# Fitting a nanobody to an Hsp90 activator-like domain

The target is a bacterial Activator of Hsp90 ATPase homologue 1/2-like C-terminal domain-containing protein: MQNSIEIHALVASDTKKVWDYYTNPIHITKWNFADPSWHCPSAKVNLTKGGTYLARMEAKDGSFGFDFEAIFDEIKEFQFFSYTMTDQRKVTVTFLDNQSNTEVIVKFEPENENPIEMQKDGWQSILNNFKQYVETHS

The starting nanobody is: EVQLVESGGGQVETGGSLRLSCQASGSAFSAFAMAWFRQRPGKEREFVATIINIGGIKTYGSSVKGRFTISRDNAKSTVYLQMNSLKPEDTAVYYCYALKNGVESWGQGTQVTVSS

Predicted structure:
Amino acid sequence: MQNSIEIHALVASDTKKVWDYYTNPIHITKWNFADPSWHCPSAKVNLTKGGTYLARMEAKDGSFGFDFEAIFDEIKEFQFFSYTMTDQRKVTVTFLDNQSNTEVIVKFEPENENPIEMQKDGWQSILNNFKQYVETHS
Amino acid sequence: EVQLVESGGGQVETGGSLRLSCQASGSAFSAFAMAWFRQRPGKEREFVATIINIGGIKTYGSSVKGRFTISRDNAKSTVYLQMNSLKPEDTAVYYCYALKNGVESWGQGTQVTVSS
């Protein structure tokens, strides 16, 4: 990934919990939105090479929405995974164990429609929401 | 504060094309979602098209899919709606919409009239 954007969060939780909360549909529906006016009403994850990652995103009033869809390319449990989105852009998510904390690093290929800083801010907002969710739920 | 100004509406024959523009000011152009909605005579406001800032995802209402295209020009802070193969049923006031930090912003609307 030569022209990728990198974002990160330091999550105050152990790596097994952080991995589970990131990949488990029960949890994904609780954090996978950047904006308070949106929610994620459903998700499906088949966490294996060639498996599907699907998350439905909707405005809370139900007026419109979209699907986030990707296919997993590579998975090393508790360490990293990568997936390819429907427009062929690759994402890699890495989990670095720091004993009582986990650093989550997301590296993604940008698209050409939005400015680079806007893409970075949007992806970082979701990751921050994930951090907050993990840290406030046992 | 977010301001959205629509333009490009007008009268066109069935089968014709129009391009609507929405110029955004302030932080609106960095919004999580920018979209077009429309209100047809006697109907509720309905979704037309959106572009999402986290991947350039574009989605369309079923009645316009394949005929309308949403796009953006970052240098001009402008979102477009290209409307092709227009039908009388597309007659409506078209509204630009932005969603930023949980706050919805609407433009004043631009009239599109498609004559038979």
């Amino acid at each position: 990934m030569q022209n990728s954007i990198e974002i990160h969060a330091l999550v105050a939780s152990d790596t097994k919990k952080v991995w589970d909360y990131y990949t488990n549909p029960i949890h994904i529906t609780k954090w996978n939105f950047a904006d308070p006016s949106w929610h994620c009403p459903s998700a499906k994850v088949n966490l294996t090479k060639g498996g599907t990652y699907l998350a439905r995103m909707e405005a809370k009033d139900g007026s419109f929405g979209f699907d986030f869809e990707a296919i997993f390319d590579e998975i090393k449990e508790f360490q990293f995974f990568s997936y390819t989105m429907t427009d062929q852009r690759k994402v890699t998510v890495t989990f670095l164990d720091n004993q009582s904390n986990t650093e989550v690093i997301v590296k993604f290929e940008p698209e050409n429609e939005n400015p680079i800083e806007m893409q970075k801010d949007g992806w970082q907002s979701i990751l921050n929401n994930f951090k907050q969710y993990v840290e406030t739920h046992s | 504060e977010v301001q959205l100004v629509e333009s490009g509406g007008g009268q066109v024959e069935t089968g014709g094309s129009l391009r609507l523009s929405c110029q955004a000011s302030g932080s609106a152009f960095s919004a999580f979602a920018m979209a077009w909605f429309r209100q047809r005579p006697g109907k509720e406001r309905e979704f037309v098209a959106t572009i999402i800032n986290i991947g350039g995802i574009k989605t369309y209402g079923s009645s316009v899919k394949g005929r309308f295209t949403i796009s953006r020009d970052n240098a001009k802070s402008t979102v477009y709606l290209q409307m092709n193969s227009l039908k009388p049923e597309d007659t409506a006031v078209y509204y630009c919409y932005a969603l930023k930090n949980g706050v919805e912003s609407w433009g004043q609307g631009t009239q599109v009239t498609v004559s038979s």

Numbering runs sequentially along each chain, without an antibody scheme. The target site includes a loop spanning A34 to W38, aromatic F64 and F66, an acidic loop carrying E111 and E113, and a helix bearing M118, G122, W123 and I126.

Nothing here has been measured: all structures and binding effects come from computation. Each mutant is compared with the reference, the best design so far. Mutated positions always belong to the nanobody.

## 1. V103→I

What does one extra carbon do in CDR3?

Result: V103→I is predicted to leave binding essentially unchanged. Valine only grazes target S37, and isoleucine finds no lasting partner, so this position seems peripheral. The starting design remains the reference.

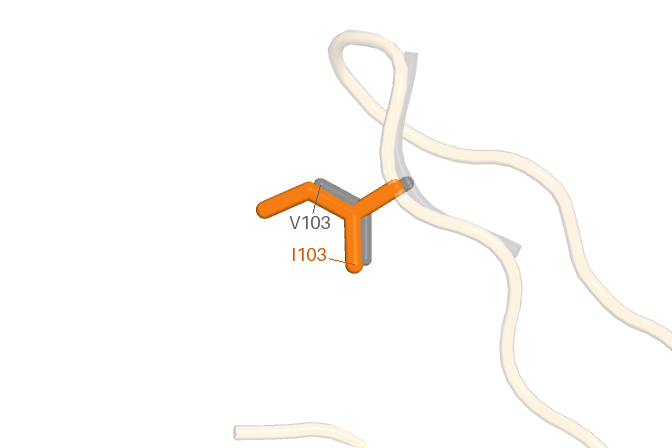
V103→I has no target residue near enough to draw; close-ups show old side chains gray, new ones orange and target residues blue. The close-ups each come from a single predicted structure, whose polar contacts are dashed; the text goes by what most predictions agree on, which may be fewer bonds.

## 2. F32→Y/I54→L/G56→N

How does a CDR1 hydroxyl combine with two CDR2 changes?

Result: This trio is predicted to diminish binding and is dropped. In the reference, F32 rests against target A34, D35 and W38, I54 meets the target helix, and G56's backbone hydrogen-bonds to target E111. The mutant cannot be placed reliably, and no single mutation can be blamed.

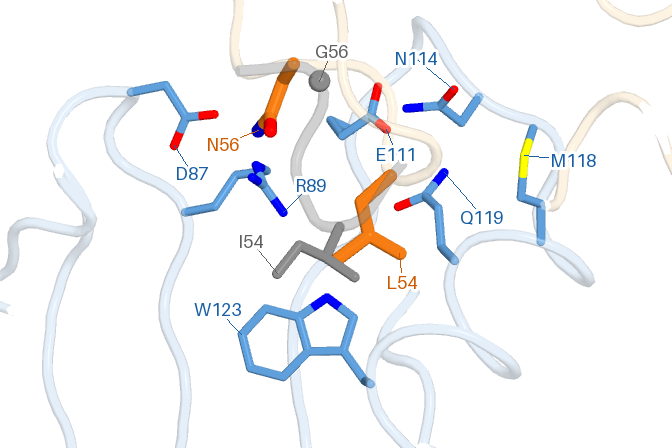
I54→L and G56→N, overlaid on the earlier pose, near target R89, E111, M118 and W123.

## 3. L99→V

What follows from shortening a hydrophobic CDR3 side chain?

Result: L99→V is predicted to boost binding greatly, and the mutant becomes the reference. Leucine presses against target D35, S37 and W38, whereas valine just brushes them. Lighter contact does not itself explain the gain, but leucine may crowd this partly polar loop.

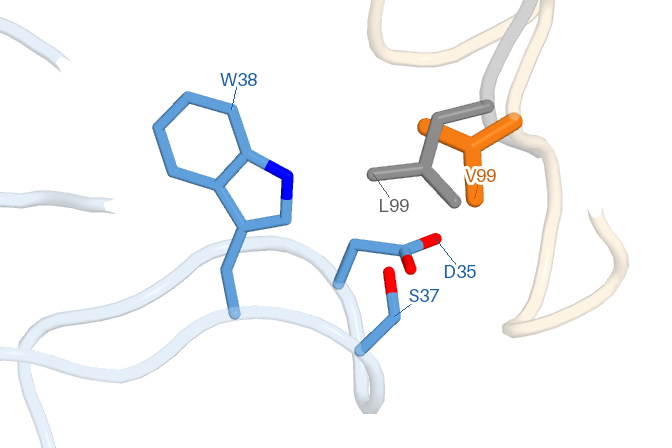
L99→V beside target D35, S37 and W38.

## 4. N101→S

Can serine stand in for asparagine in CDR3?

Result: N101→S is predicted to diminish binding sharply, so asparagine stays. N101 makes a backbone hydrogen bond to target D35, while the mutant has no dependable pose. Serine has the same backbone atoms, so the asparagine side chain may help shape the loop.

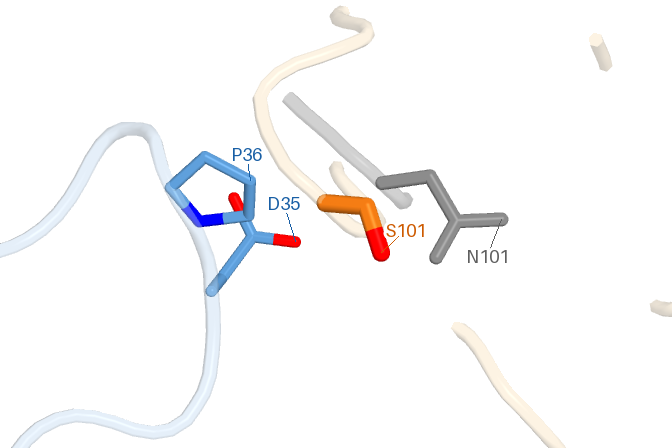
N101→S, overlaid on the earlier pose, beside target D35 and P36.

## 5. I54→W/Y97→W/V99→L

What happens when three interface side chains grow together?

Result: The combination is predicted to diminish binding greatly and is set aside. Reference I54 lies against target G122, W123 and I126, Y97 against target F64, and V99 near target W38. The mutant's placement is uncertain. Restoring leucine undoes the earlier gain, so the tryptophans' share of the loss is unknown.

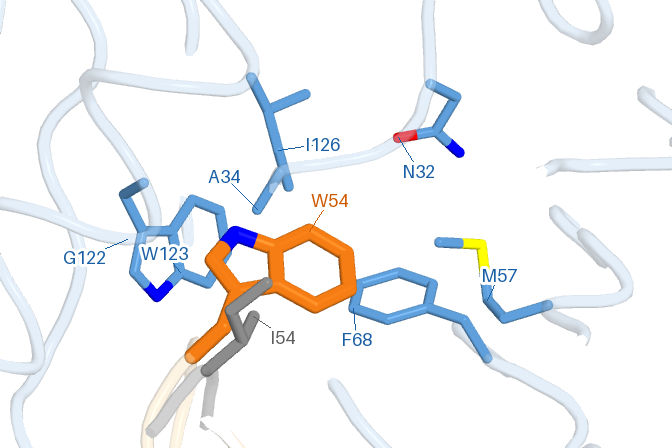
I54→W among target A34, M57, F68, G122, W123 and I126.

## 6. F32→K

How does a positive charge fare near target D35?

Result: F32→K is predicted to diminish binding severely, and phenylalanine is retained. The CDR1 ring covers target A34, D35 and W38; with lysine, no reliable pose emerges. A flexible, charged chain probably cannot replace that flat hydrophobic surface, even beside an acid.

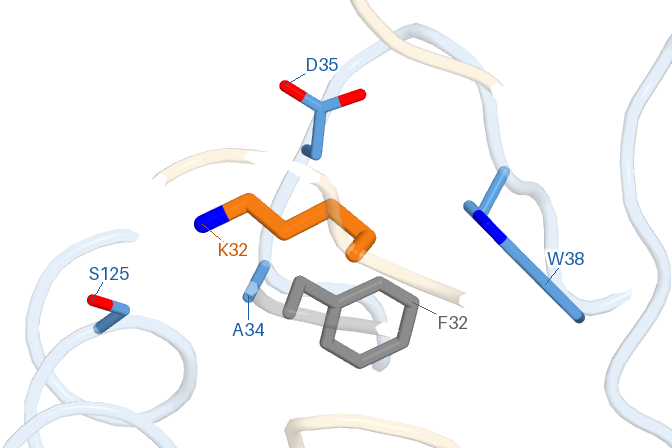
F32→K near target A34, D35, W38 and S125.

## 7. Y97→L

Is leucine interchangeable with tyrosine at the base of CDR3?

Result: Y97→L is predicted to diminish binding greatly and is not kept. Tyrosine lies against target F64, whereas the mutant's position is unresolved. Hydrophobicity alone seems insufficient, perhaps because leucine lacks the ring's reach and shape.

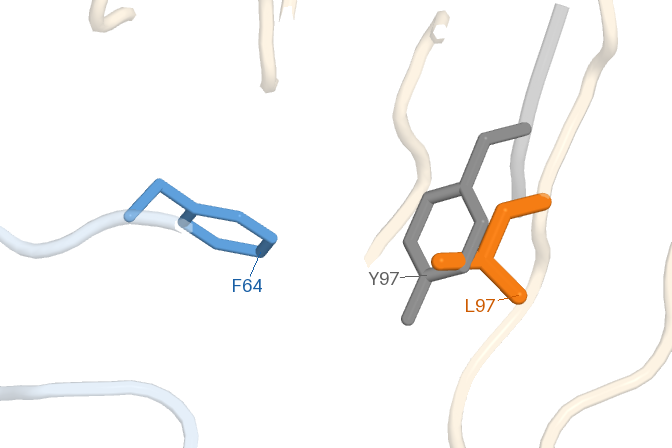
Y97→L beside target F64.

## 8. Y97→R

What about arginine, which can stack on aromatic rings?

Result: Y97→R is also predicted to diminish binding steeply, leaving the reference unchanged. Tyrosine's contact with target F64 gives way to an uncertain pose. Together, the two single mutants suggest that this spot prefers an aromatic partner.

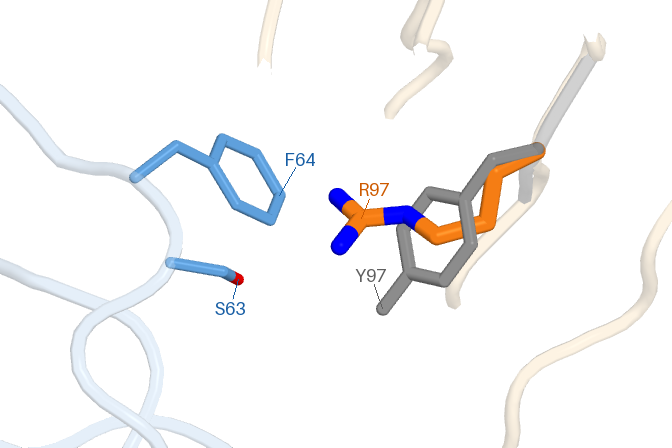
Y97→R, overlaid on the earlier pose, near target S63 and F64.

## 9. I52→L

Does moving a methyl branch matter in CDR2?

Result: Yes, I52→L is predicted to diminish binding greatly, so isoleucine stays. I52 nestles against target W38 and F66 and makes a backbone hydrogen bond to target N114. The leucine mutant has no trustworthy pose. Since the two are isomers, shape is the likely cause.

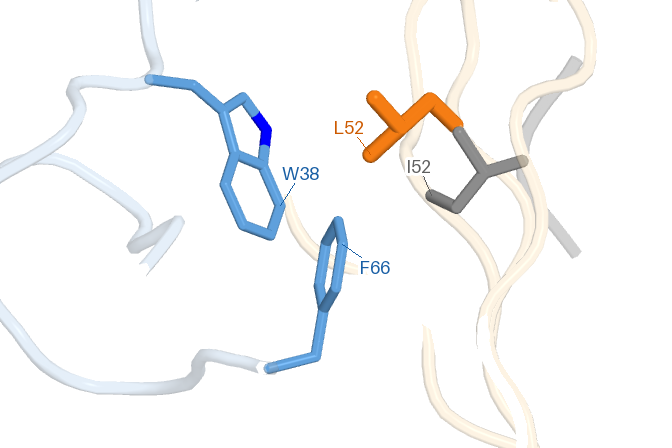
I52→L beside target W38 and F66.

## 10. S30→N

What does an amide do at the edge of CDR1?

Result: S30→N is predicted to boost binding, giving a new reference. Both residues only skim target M118, but nanobody A33 now reaches target F64. The benefit may be indirect, through a small adjustment of CDR1.

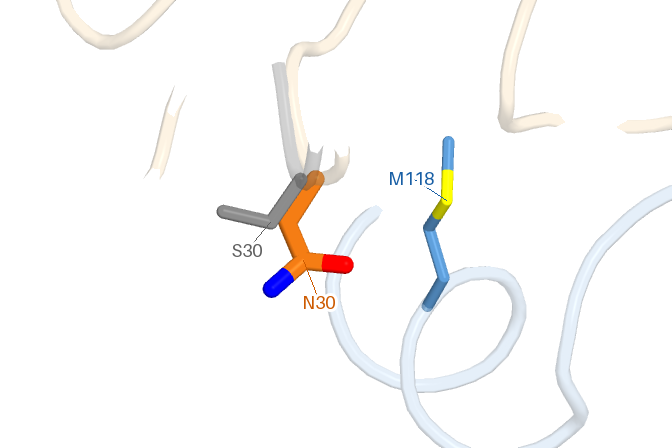
S30→N near target M118.

## 11. N30→P

How does proline behave at the same position?

Result: N30→P is predicted to diminish binding, and asparagine remains. Proline sits more firmly against target M118, but nanobody A33, I51 and I54 lose contact with target F64, E113 and F66, respectively. Its rigid backbone may disturb the fit elsewhere.

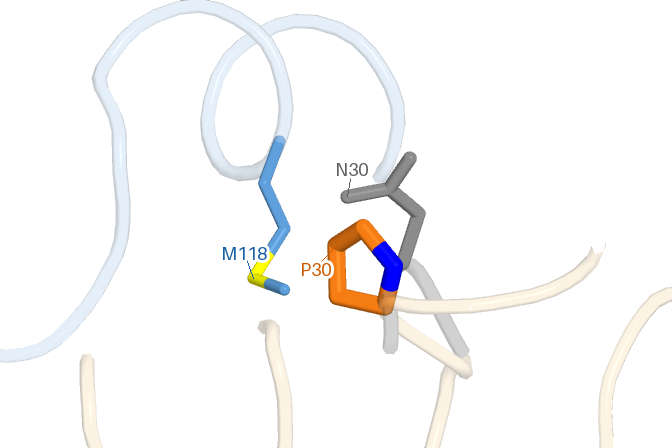
N30→P beside target M118.

## 12. T50→I/N53→G/I54→M

What comes of reshaping three CDR2 side chains?

Result: Together these are predicted to diminish binding, and none is kept. Position 50 still meets target F64, but glycine gives up N53's close contact with target M118. Methionine keeps the helix contacts while losing target M57 and F66. Nanobody G55 gains a backbone hydrogen bond to target E111, and A33 leaves target F64. Lost packing may explain the outcome, though the mutations' effects cannot be separated.

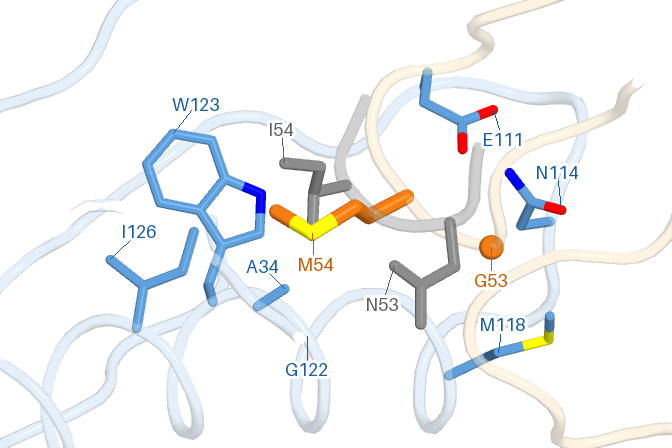
I54→M and N53→G near target N114, M118, G122, W123 and I126.

## 13. N53→S

What if position 53 alone becomes serine?

Result: N53→S is predicted to make little difference to binding, so the reference stands. Both residues lie against target M118, suggesting that the amide is dispensable.

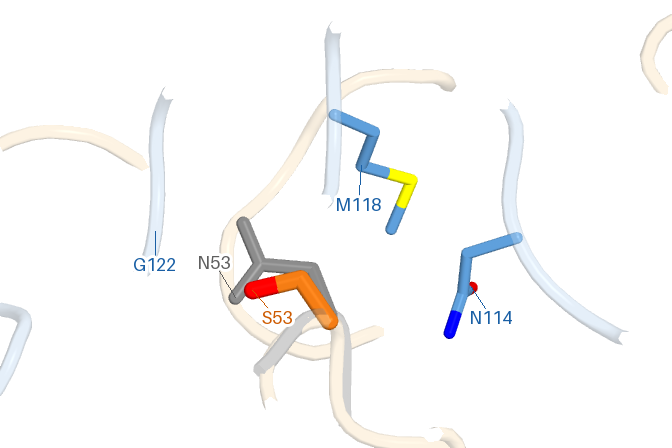
N53→S near target N114, M118 and G122.

## 14. N53→S/I54→V/I57→T

How does that serine fare with two more substitutions in CDR2?

Result: This mutant is predicted to boost binding and becomes the reference. S53 stays against target M118. V54 keeps target F66 and the helix, trading target M57 for A34. Position 57 moves from target F66 to E111 and E113, plausible neighbours for polar threonine, while nanobody G56 loses its hydrogen bond to target E111. Serine alone is neutral, so the gain probably involves valine, threonine or both.

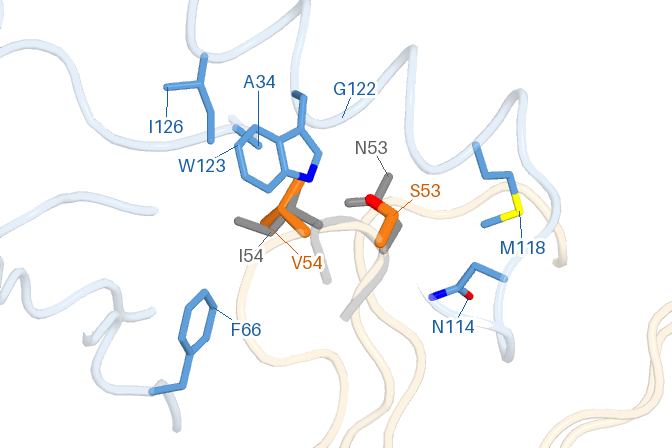
I54→V and N53→S near target A34, F66, M118, G122, W123 and I126.

## 15. G56→I

What does a branched side chain do in place of this CDR2 glycine?

Result: G56→I is predicted to diminish binding heavily and is discarded. Glycine grazes target F66, but isoleucine holds no lasting contact, and the nanobody shifts. Its F37, I51 and V54 part from target S63, E113 and F66, respectively. The loop may need glycine's small size or backbone freedom.

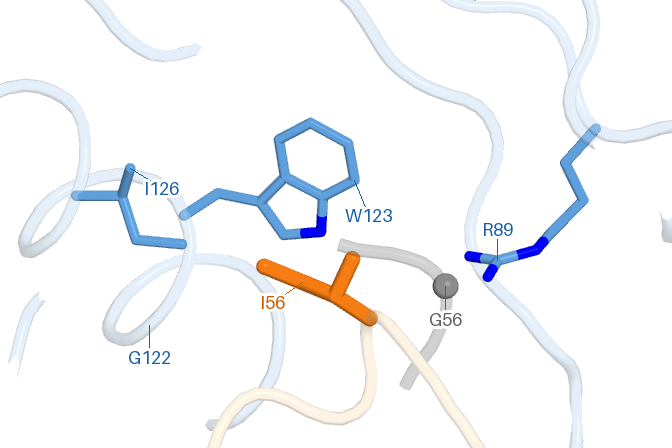
G56→I, with the old binder overlaid on the new pose, near target R89, G122, W123 and I126.

## 16. V54→I/T57→I/G102→L

What happens when both isoleucines return alongside a CDR3 leucine?

Result: The set is predicted to diminish binding greatly and is not adopted. I54 loses target A34 and F66, and I57 swaps the target glutamates for F66. L102 keeps the backbone hydrogen bond to target D35 and adds contact with target P36 and S37. Nanobody G56 and T59 gain hydrogen bonds to target E111 and G65, respectively. These additions do not explain the loss; the reversions probably contribute, and leucine's role is not isolated.

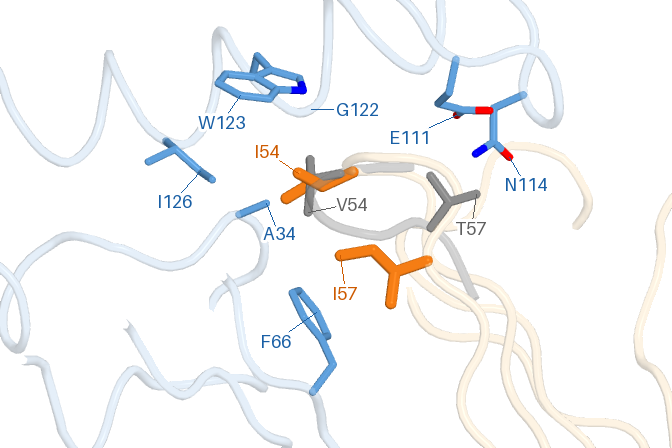
V54→I and T57→I near target A34, F66, E111, G122, W123 and I126.

## What the predictions favor

The best design carries S30→N/N53→S/I54→V/I57→T/L99→V and is predicted to bind far better than the start, with a confidently modelled interface: EVQLVESGGGQVETGGSLRLSCQASGSAFNAFAMAWFRQRPGKEREFVATIISVGGTKTYGSSVKGRFTISRDNAKSTVYLQMNSLKPEDTAVYYCYAVKNGVESWGQGTQVTVSS

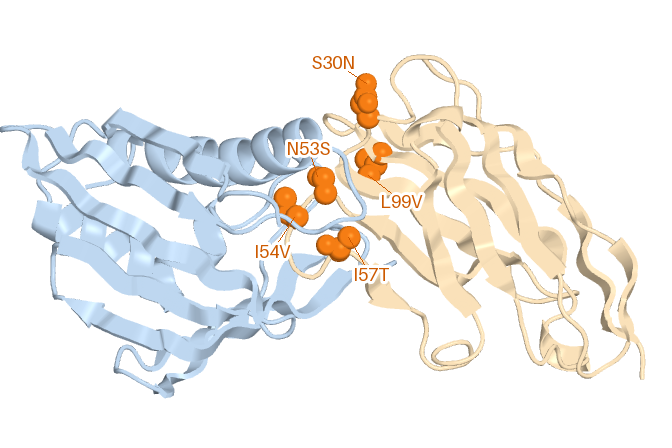
The final complex, with the target pale blue, the nanobody pale orange and side chains that differ from the start as orange spheres.

The predictions favor precisely shaped hydrophobic side chains against the target's aromatics: nanobody F32 at target W38, I52 at target W38 and F66, and Y97 at target F64. Nanobody F37, F47 and T50 also surround that F64.

Polar contacts complete the interface. Nanobody N101 and G102 make backbone hydrogen bonds to target D35, and G55 to target R89. Nanobody K58 forms a salt bridge with target E113, while framework R72 and N74 hydrogen-bond to the same loop. Of these, only N101 is mutated alone.

Elsewhere, the nanobody does best with valine at 99, asparagine at 30, glycine at 56 and, as a group, S53, V54 and T57. The predictions argue against lysine at 32, leucine at 52 or 99, leucine or arginine at 97, serine at 101, proline at 30 and isoleucine at 56. On this target, fit appears to matter more than added contact.